Scientist: The target is a GIY-YIG domain-containing protein from the Bacteroidota/Chlorobiota group: MFYVYIIFSESLNIYYKGFSTNIETRLIYHNSGKSPYTSKANDWELLYYLSHETKREALIEEKRLKKLNRTSIENLISKFNK

The starting antibody Fv, with heavy (HC) and light (LC) chains each numbered sequentially, is: VH: QVQLQESGPGLVKPSQTLSLTCSFSGFPVSKYAIFFGWIRQPSGKGLEWLAHILGERDKFYNPSLKSRLTISKDTSKNQVSLKITSVTAADTAVYFCAHYNINSLYFDYWGQGTLVTVSS VL: DIQMTQSTSSLSASVGDRVTITCRASQSVGILLNWYQQKPGKAVKLLIYYADKLQSGVPSRFSGSGSGTDYTLTISSLQQEDFATYFCQQTENHPSTFGQGTKLEIK

Co-folded model of the target and the binder:
Amino acid sequence: MFYVYIIFSESLNIYYKGFSTNIETRLIYHNSGKSPYTSKANDWELLYYLSHETKREALIEEKRLKKLNRTSIENLISKFNK
Amino acid sequence: QVQLQESGPGLVKPSQTLSLTCSFSGFPVSKYAIFFGWIRQPSGKGLEWLAHILGERDKFYNPSLKSRLTISKDTSKNQVSLKITSVTAADTAVYFCAHYNINSLYFDYWGQGTLVTVSS
Amino acid sequence: DIQMTQSTSSLSASVGDRVTITCRASQSVGILLNWYQQKPGKAVKLLIYYADKLQSGVPSRFSGSGSGTDYTLTISSLQQEDFATYFCQQTENHPSTFGQGTKLEIK
Repeated sequence: MFYVYIIFSESLNIYYKGFSTNIETRLIYHNSGKSPYTSKANDWELLYYLSHETKREALIEEKRLKKLNRTSIENLISKFNK
Repeated sequence: QVQLQESGPGLVKPSQTLSLTCSFSGFPVSKYAIFFGWIRQPSGKGLEWLAHILGERDKFYNPSLKSRLTISKDTSKNQVSLKITSVTAADTAVYFCAHYNINSLYFDYWGQGTLVTVSS
Repeated sequence: DIQMTQSTSSLSASVGDRVTITCRASQSVGILLNWYQQKPGKAVKLLIYYADKLQSGVPSRFSGSGSGTDYTLTISSLQQEDFATYFCQQTENHPSTFGQGTKLEIK
């Protein structure tokens, strides 16, 4: 499975969009300060994910998420938790 | 606030299927992804992780029981379920459901547990 | 599988004592070590995660330490409400595994 995800840092007030084949290991990586972009905080929380059967589908979706503005990201997260 | 409550049959005969349900409430649904797992505890013994579920495509099972376990989640009913097929006396335990925090890999909210006895 | 061993199954102490509970992993689990408290008739409570991080709402008398294979949970000044069974859990390797527990009894 290939995971596309959105994490949020309350301390930074920032959404980060990413891709991984192992979402559990990737979240530990983000919160351990090892990722260049996410190393500024250690309070990242998973708010959204979608699993895909192919890497191509997941990378297309990741690119789409990275182009969304904050309002669109928040609408997506709201629908996901319903 | 956050509540989890297990429900089970109490007594199950060997070779039958054990079905467990966990009702959950009080999670701030609009903000957080909500994941769950099942843990069991035989009398006077330690805890054994059984399974956790992120979504219908993303289920994780203890390899020692994987062929017998089925986990599912029904968000519309606020329920998580576990089935264990072909039970034996070794499956006698208190069964807990718990909220799984994928960010740090722990179980932060637990139900009080339900006893299931496998006996003829 | 990684085996988690709590060498002491039962421990007696008095209110005010400093109590240490140990947990040993059969191979390295790094920082992916949690501590839980179980009281009769109550839901299990997470105390410590990442080996040494205190969960929100847990009293500061609780602390965790260790890395690699050897981990400890410490209660700096034992309170009457700390009578419980304590479990460690590793999440480094699938399947996740727990220690068999240490029952803390107050004299």

Colleague: All the structures and binding outcomes here are computed, not measured.

Scientist: What happens with HC K31N in CDR-H1 and HC Y100G in CDR-H3?

Colleague: Computed binding goes down, so the start remains the incumbent. HC Lys31 only grazes target Leu47, whereas HC Tyr100 hydrogen-bonds to target Glu24 and rests against it. Losing that ring seems the likelier cost, but the variant has no reliable pose to confirm it.

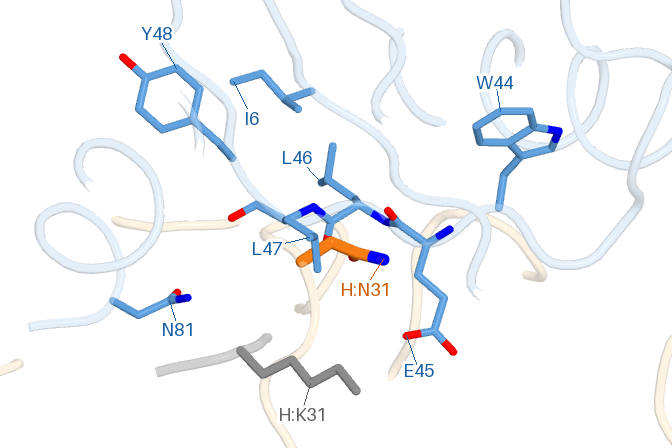
HC K31N overlaid on the earlier pose near target Leu47 and Asn81, with the old side chain gray, the new one orange and target residues blue. Only one of the repeated predictions is pictured each time, with dashes for its possible hydrogen bonds; the text counts only contacts that most of the models share.

Scientist: What about HC S30R in CDR-H1 with HC Y100H?

Colleague: That variant is inferior by the score. HC Ser30 starts out brushing target Ile77 and Ser78, and the new contacts are uncertain. Histidine is aromatic and polar, but may be too short to reach target Glu24 as tyrosine does.

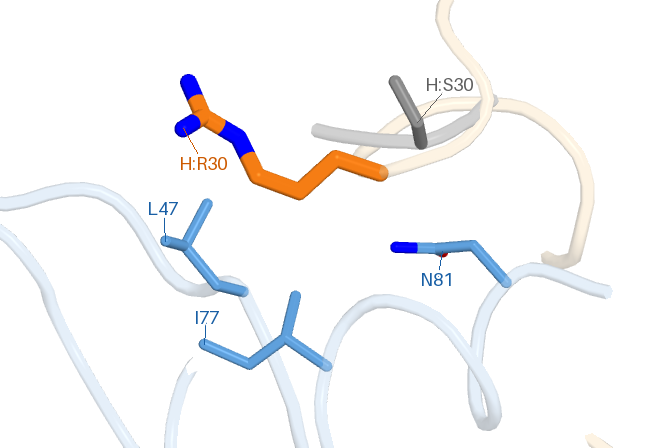
HC S30R with target Leu47, Ile77 and Asn81.

Scientist: And HC Y32N with HC A33L, both in CDR-H1?

Colleague: The predicted effect is positive, making this the incumbent. Both original residues hardly engage the target. Now HC Asn32 lies against target Phe80 and hydrogen-bonds to its backbone, while HC Leu33 nestles among target Leu46, Leu47, Tyr49 and Phe80. HC Ser30 also gains a hydrogen bond to target Asn81, though HC Asp58 lets go of target Tyr49. Filling a hydrophobic patch plausibly helps, but neither mutation is tested alone.

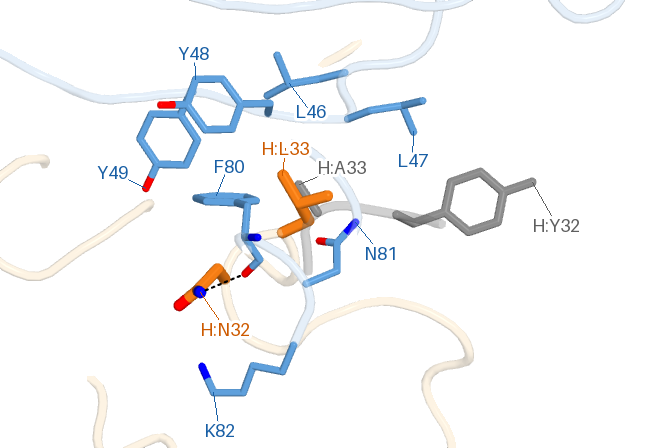
HC A33L and Y32N with target Leu46, Leu47, Tyr49 and Phe80.

Scientist: How does HC N32I fare alongside HC L54N in CDR-H2?

Colleague: Computed binding drops steeply, and no dependable pose emerges. Isoleucine's side chain cannot hydrogen-bond to the target Phe80 backbone. HC Leu54 only skims target Ile23 and Tyr49, but a polar replacement there could also contribute.

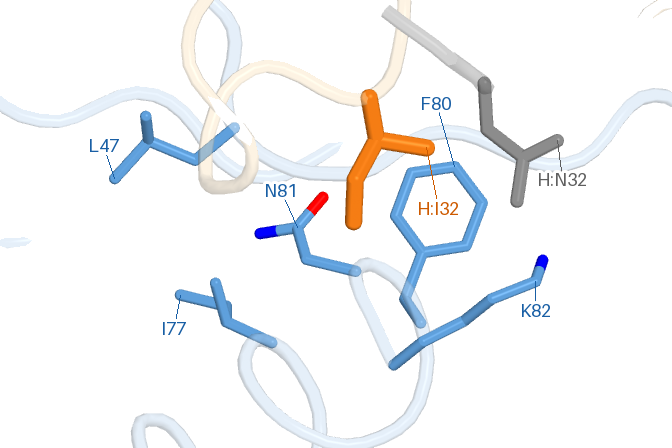
HC N32I overlaid on the earlier pose near target Phe80 and Asn81.

Scientist: What do HC I102V and N103I do in CDR-H3?

Colleague: They are predicted to destabilize the complex greatly. In the incumbent, HC Ile102 presses against target Glu24, Leu27 and Leu46, and HC Asn103 touches target Glu45 while hydrogen-bonding to the Leu46 backbone. The new arrangement is unresolved, but valine offers less bulk and isoleucine lacks the amide for that bond.

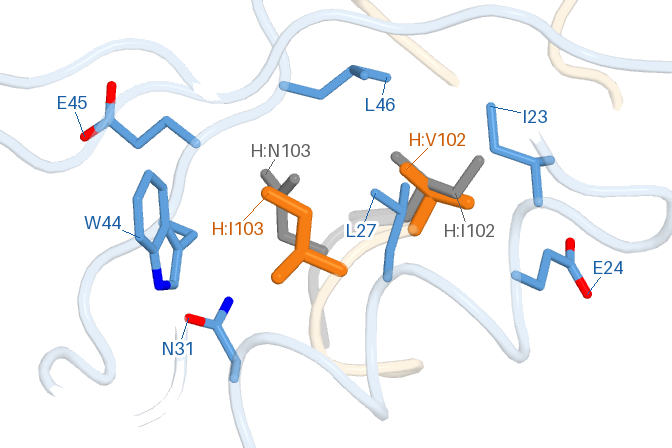
HC I102V and N103I with target Glu24, Leu27, Glu45 and Leu46.

Scientist: Suppose HC D58W in CDR-H2 comes with HC N103F?

Colleague: The result is far inferior by the score, with no trustworthy pose. HC Asp58 hydrogen-bonds to target Tyr3 and Ser51 in the incumbent. Both mutations therefore replace small hydrogen-bonding groups with large rings, which may not fit.

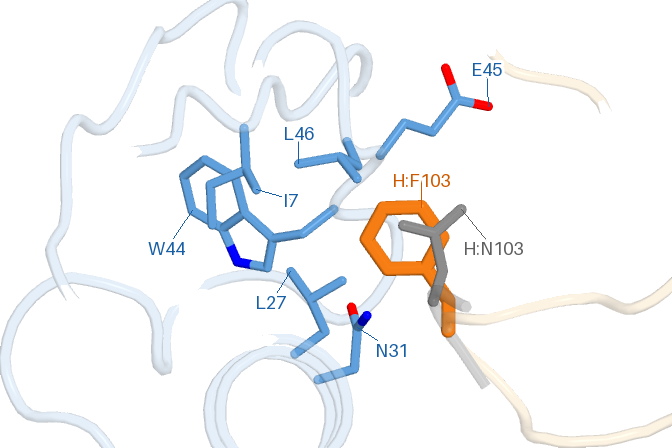
HC N103F with target Leu27, Glu45 and Leu46.

Scientist: What of HC L33V with HC I102L?

Colleague: The predicted effect is negative. HC Val33 keeps target Leu46 and Leu47 but misses Tyr49 and Phe80, and HC Leu102 trades target Leu46 for Ile23. HC Asn103 shifts its hydrogen bond from the backbone of target Leu46 to that of Trp44. Although HC Asp58 regains target Tyr49, reach and branching seem to matter even among similar hydrophobic residues.

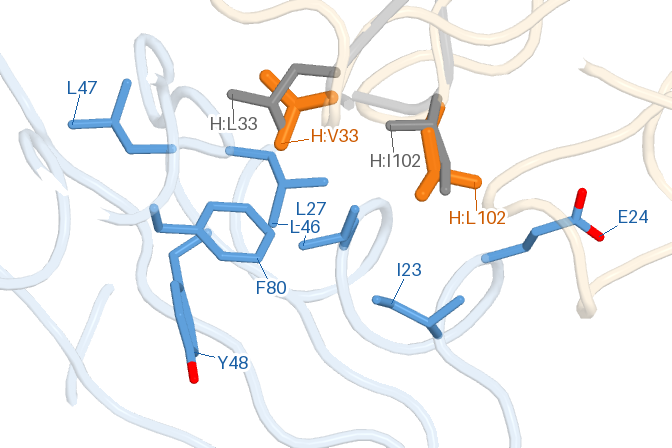
HC L33V and I102L with target Ile23, Leu27, Leu46 and Phe80.

Scientist: And HC L33S with HC D58L?

Colleague: Computed binding goes down sharply. The variant cannot be placed confidently, but serine would presumably leave the hydrophobic patch unfilled, and leucine cannot reproduce the aspartate's hydrogen bonds to target Tyr3 and Ser51.

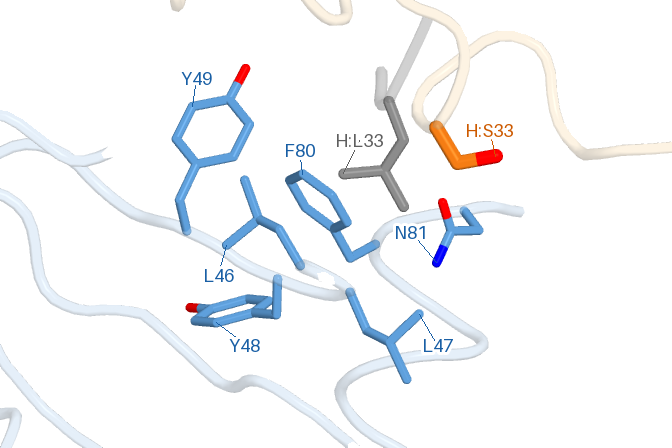
HC L33S with target Leu46, Leu47, Tyr49 and Phe80.

Scientist: How about HC L33T with HC D58K?

Colleague: This pair is predicted to destabilize the complex severely, and its pose is also uncertain. Threonine is shorter and more polar than leucine, while lysine puts a longer, oppositely charged side chain beside target Tyr3. Either could be responsible.

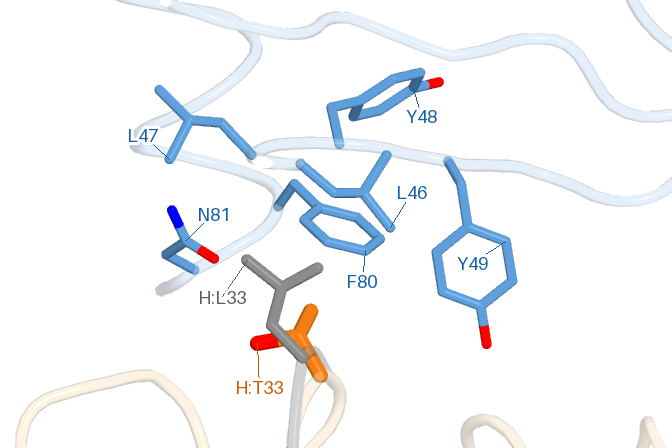
HC L33T overlaid on the earlier pose near target Leu46, Tyr49 and Phe80.

Scientist: What follows from HC S104R in CDR-H3 and LC H94K in CDR-L3?

Colleague: Computed binding goes up, and both join the incumbent. HC Ser104 scarcely reaches target Ile28, whereas arginine forms a salt bridge with target Glu45 and a hydrogen bond to the Asn42 backbone. LC Lys94 replaces histidine's hydrogen bond to target Glu24 with a salt bridge, and HC Asn103 adds a hydrogen bond to target Glu45. Pairing positive charges with these glutamates probably helps, though their shares cannot be separated.

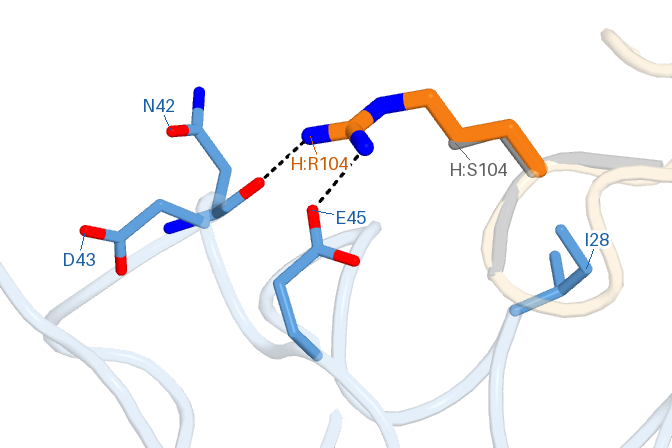
HC S104R with target Ile28, Asn42 and Glu45.

Scientist: What if HC S30R is paired with HC F60W in CDR-H2?

Colleague: This variant is superior by the score and becomes the incumbent. HC Arg30 stays against target Asn81 without serine's hydrogen bond, and HC Trp60, like phenylalanine, only brushes target Tyr3. HC Leu33 gains contact with target Asn81, while HC Arg104 loses its bond to target Asn42. These contacts don't readily explain the gain. It does suggest that HC Y100H was the liability in the earlier pairing with HC S30R.

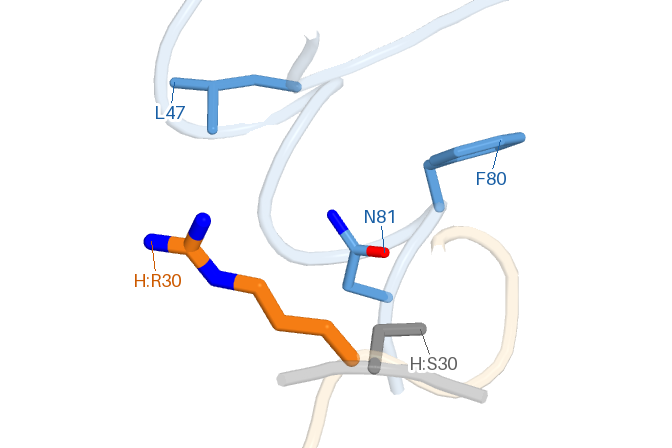
HC S30R with target Leu47, Phe80 and Asn81.

Scientist: And HC R30N with HC Y106A in CDR-H3?

Colleague: The predicted effect is strongly negative. HC Asn30 still meets target Asn81, and HC position 106 has no stable target contact before or after, so direct contacts explain little. Elsewhere, HC Asn103 gains packing, but HC Leu33, Phe35 and Arg57 lose target Asn81, Leu46 and Met1, respectively. Perhaps the tyrosine supports the antibody's loops.

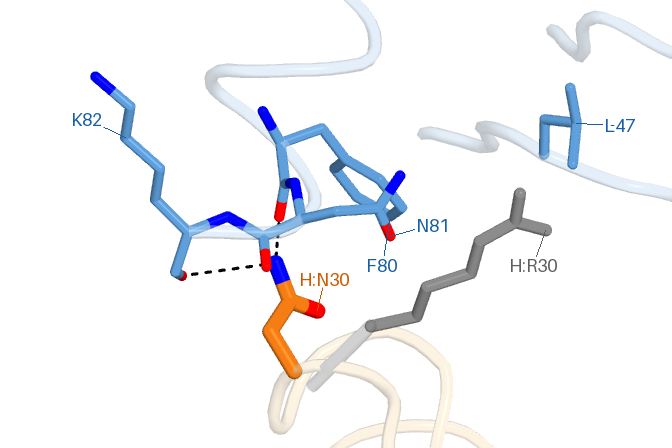
HC R30N with target Phe80, Asn81 and Lys82.

Scientist: How do HC L33F and D58Y compare with the incumbent?

Colleague: They are far inferior by the score. HC Phe33 covers leucine's hydrophobic patch but misses target Asn81. HC Tyr58 stays against target Tyr3, its hydrogen bonding redirected to target Asn22 and the Ile23 backbone. Meanwhile, HC Phe35 loses target Leu46, and HC Arg57 loses target Met1 and a salt bridge to Glu53. The larger rings may displace their neighbours.

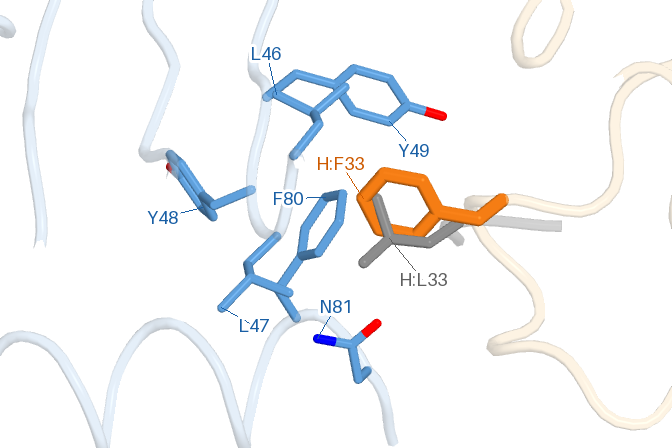
HC L33F with target Leu46, Leu47, Tyr49 and Phe80.

Scientist: What about HC R57H in CDR-H2 with HC Y100S?

Colleague: Computed binding falls a long way. Neither new residue holds a steady contact, so the arginine's links to target Met1 and Glu53 vanish along with the tyrosine's to target Glu24. HC Phe35 also moves from target Leu46 and Tyr49 to Glu24. Both replacements probably lack the necessary reach.

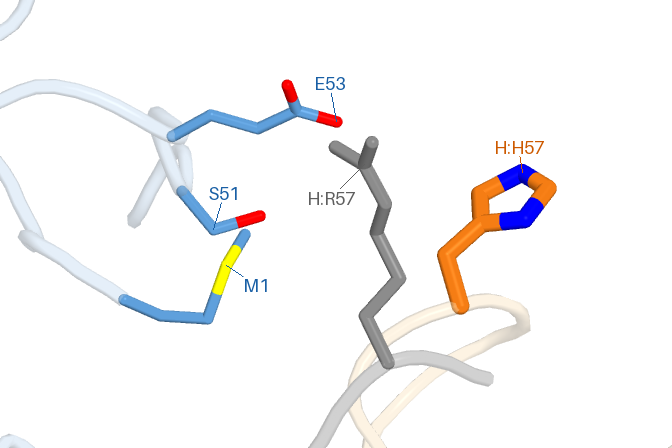
HC R57H with target Met1, Ser51 and Glu53.

Scientist: And HC H52Y with HC D58N, both in CDR-H2?

Colleague: They are predicted to destabilize the complex heavily. In the incumbent, HC His52 hydrogen-bonds to target Glu24, and HC Asp58 to target Tyr3. Without a reliable pose, I can only infer that tyrosine crowds its site or that neutral asparagine is a poorer hydrogen-bond acceptor.

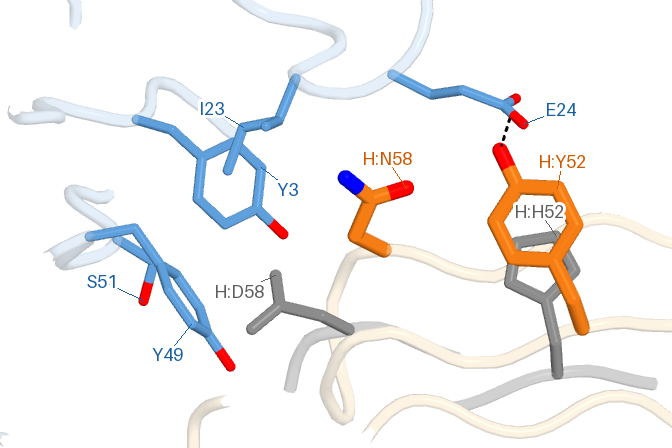
HC H52Y and D58N with target Tyr3, Glu24, Tyr49 and Ser51.

Scientist: What happens with HC I102L and LC K94H?

Colleague: Computed binding goes down, and the incumbent stays. HC Leu102 again exchanges target Leu46 for Ile23, and LC His94 makes a hydrogen bond to target Glu24 in place of the salt bridge. HC Arg57 also loses its bridge to target Glu53, and HC Asn103 its packing against target Glu45. Altered shape and lost charge may both count.

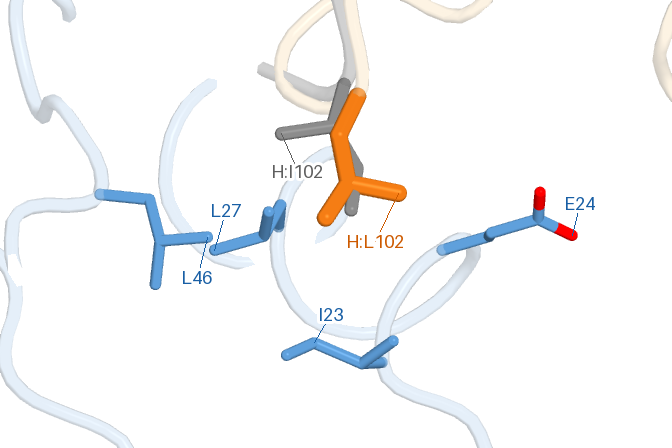
HC I102L with target Ile23, Glu24, Leu27 and Leu46.

Scientist: Which design ranks highest overall?

Colleague: The one carrying HC S30R, Y32N, A33L, F60W and S104R with LC K94H's reverse, H94K. It is far superior to the start by the score, and its interface is confidently predicted: VH: QVQLQESGPGLVKPSQTLSLTCSFSGFPVRKNLIFFGWIRQPSGKGLEWLAHILGERDKWYNPSLKSRLTISKDTSKNQVSLKITSVTAADTAVYFCAHYNINRLYFDYWGQGTLVTVSS VL: DIQMTQSTSSLSASVGDRVTITCRASQSVGILLNWYQQKPGKAVKLLIYYADKLQSGVPSRFSGSGSGTDYTLTISSLQQEDFATYFCQQTENKPSTFGQGTKLEIK

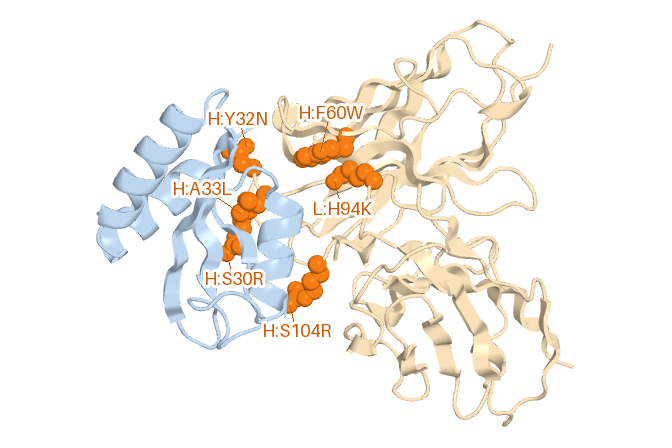
The whole final complex, with the target pale blue, the binder pale orange and side chains that differ from the start as orange spheres.

Scientist: So what does this target want from a binder?

Colleague: The predictions favor leucine at HC 33 on the patch formed by target Leu46, Leu47, Tyr49 and Phe80, with HC Phe35 and Ile102 sharing target Leu46. HC Leu105, LC Leu32 and LC Tyr50 cover target Ile28. Around that hydrophobic core, they favor asparagines at HC 32 and 103 to bond with the target backbone, and aspartate at HC 58 for target Tyr3.

The target's glutamates suit positive or hydrogen-bonding partners: LC Lys94, HC His52 and HC Tyr100 for Glu24, and HC Arg57 for Glu53. HC Arg104 is less certain, since its bridge to target Glu45 is not among the final design's main contacts.

Because the mutations come in pairs, lessons about single positions remain inferences. Still, the predictions argue against shorter or aromatic residues at HC 33, shrinking HC Tyr100 or Tyr106, reshaping HC Ile102, replacing HC Asp58, and making either backbone-bonding asparagine hydrophobic.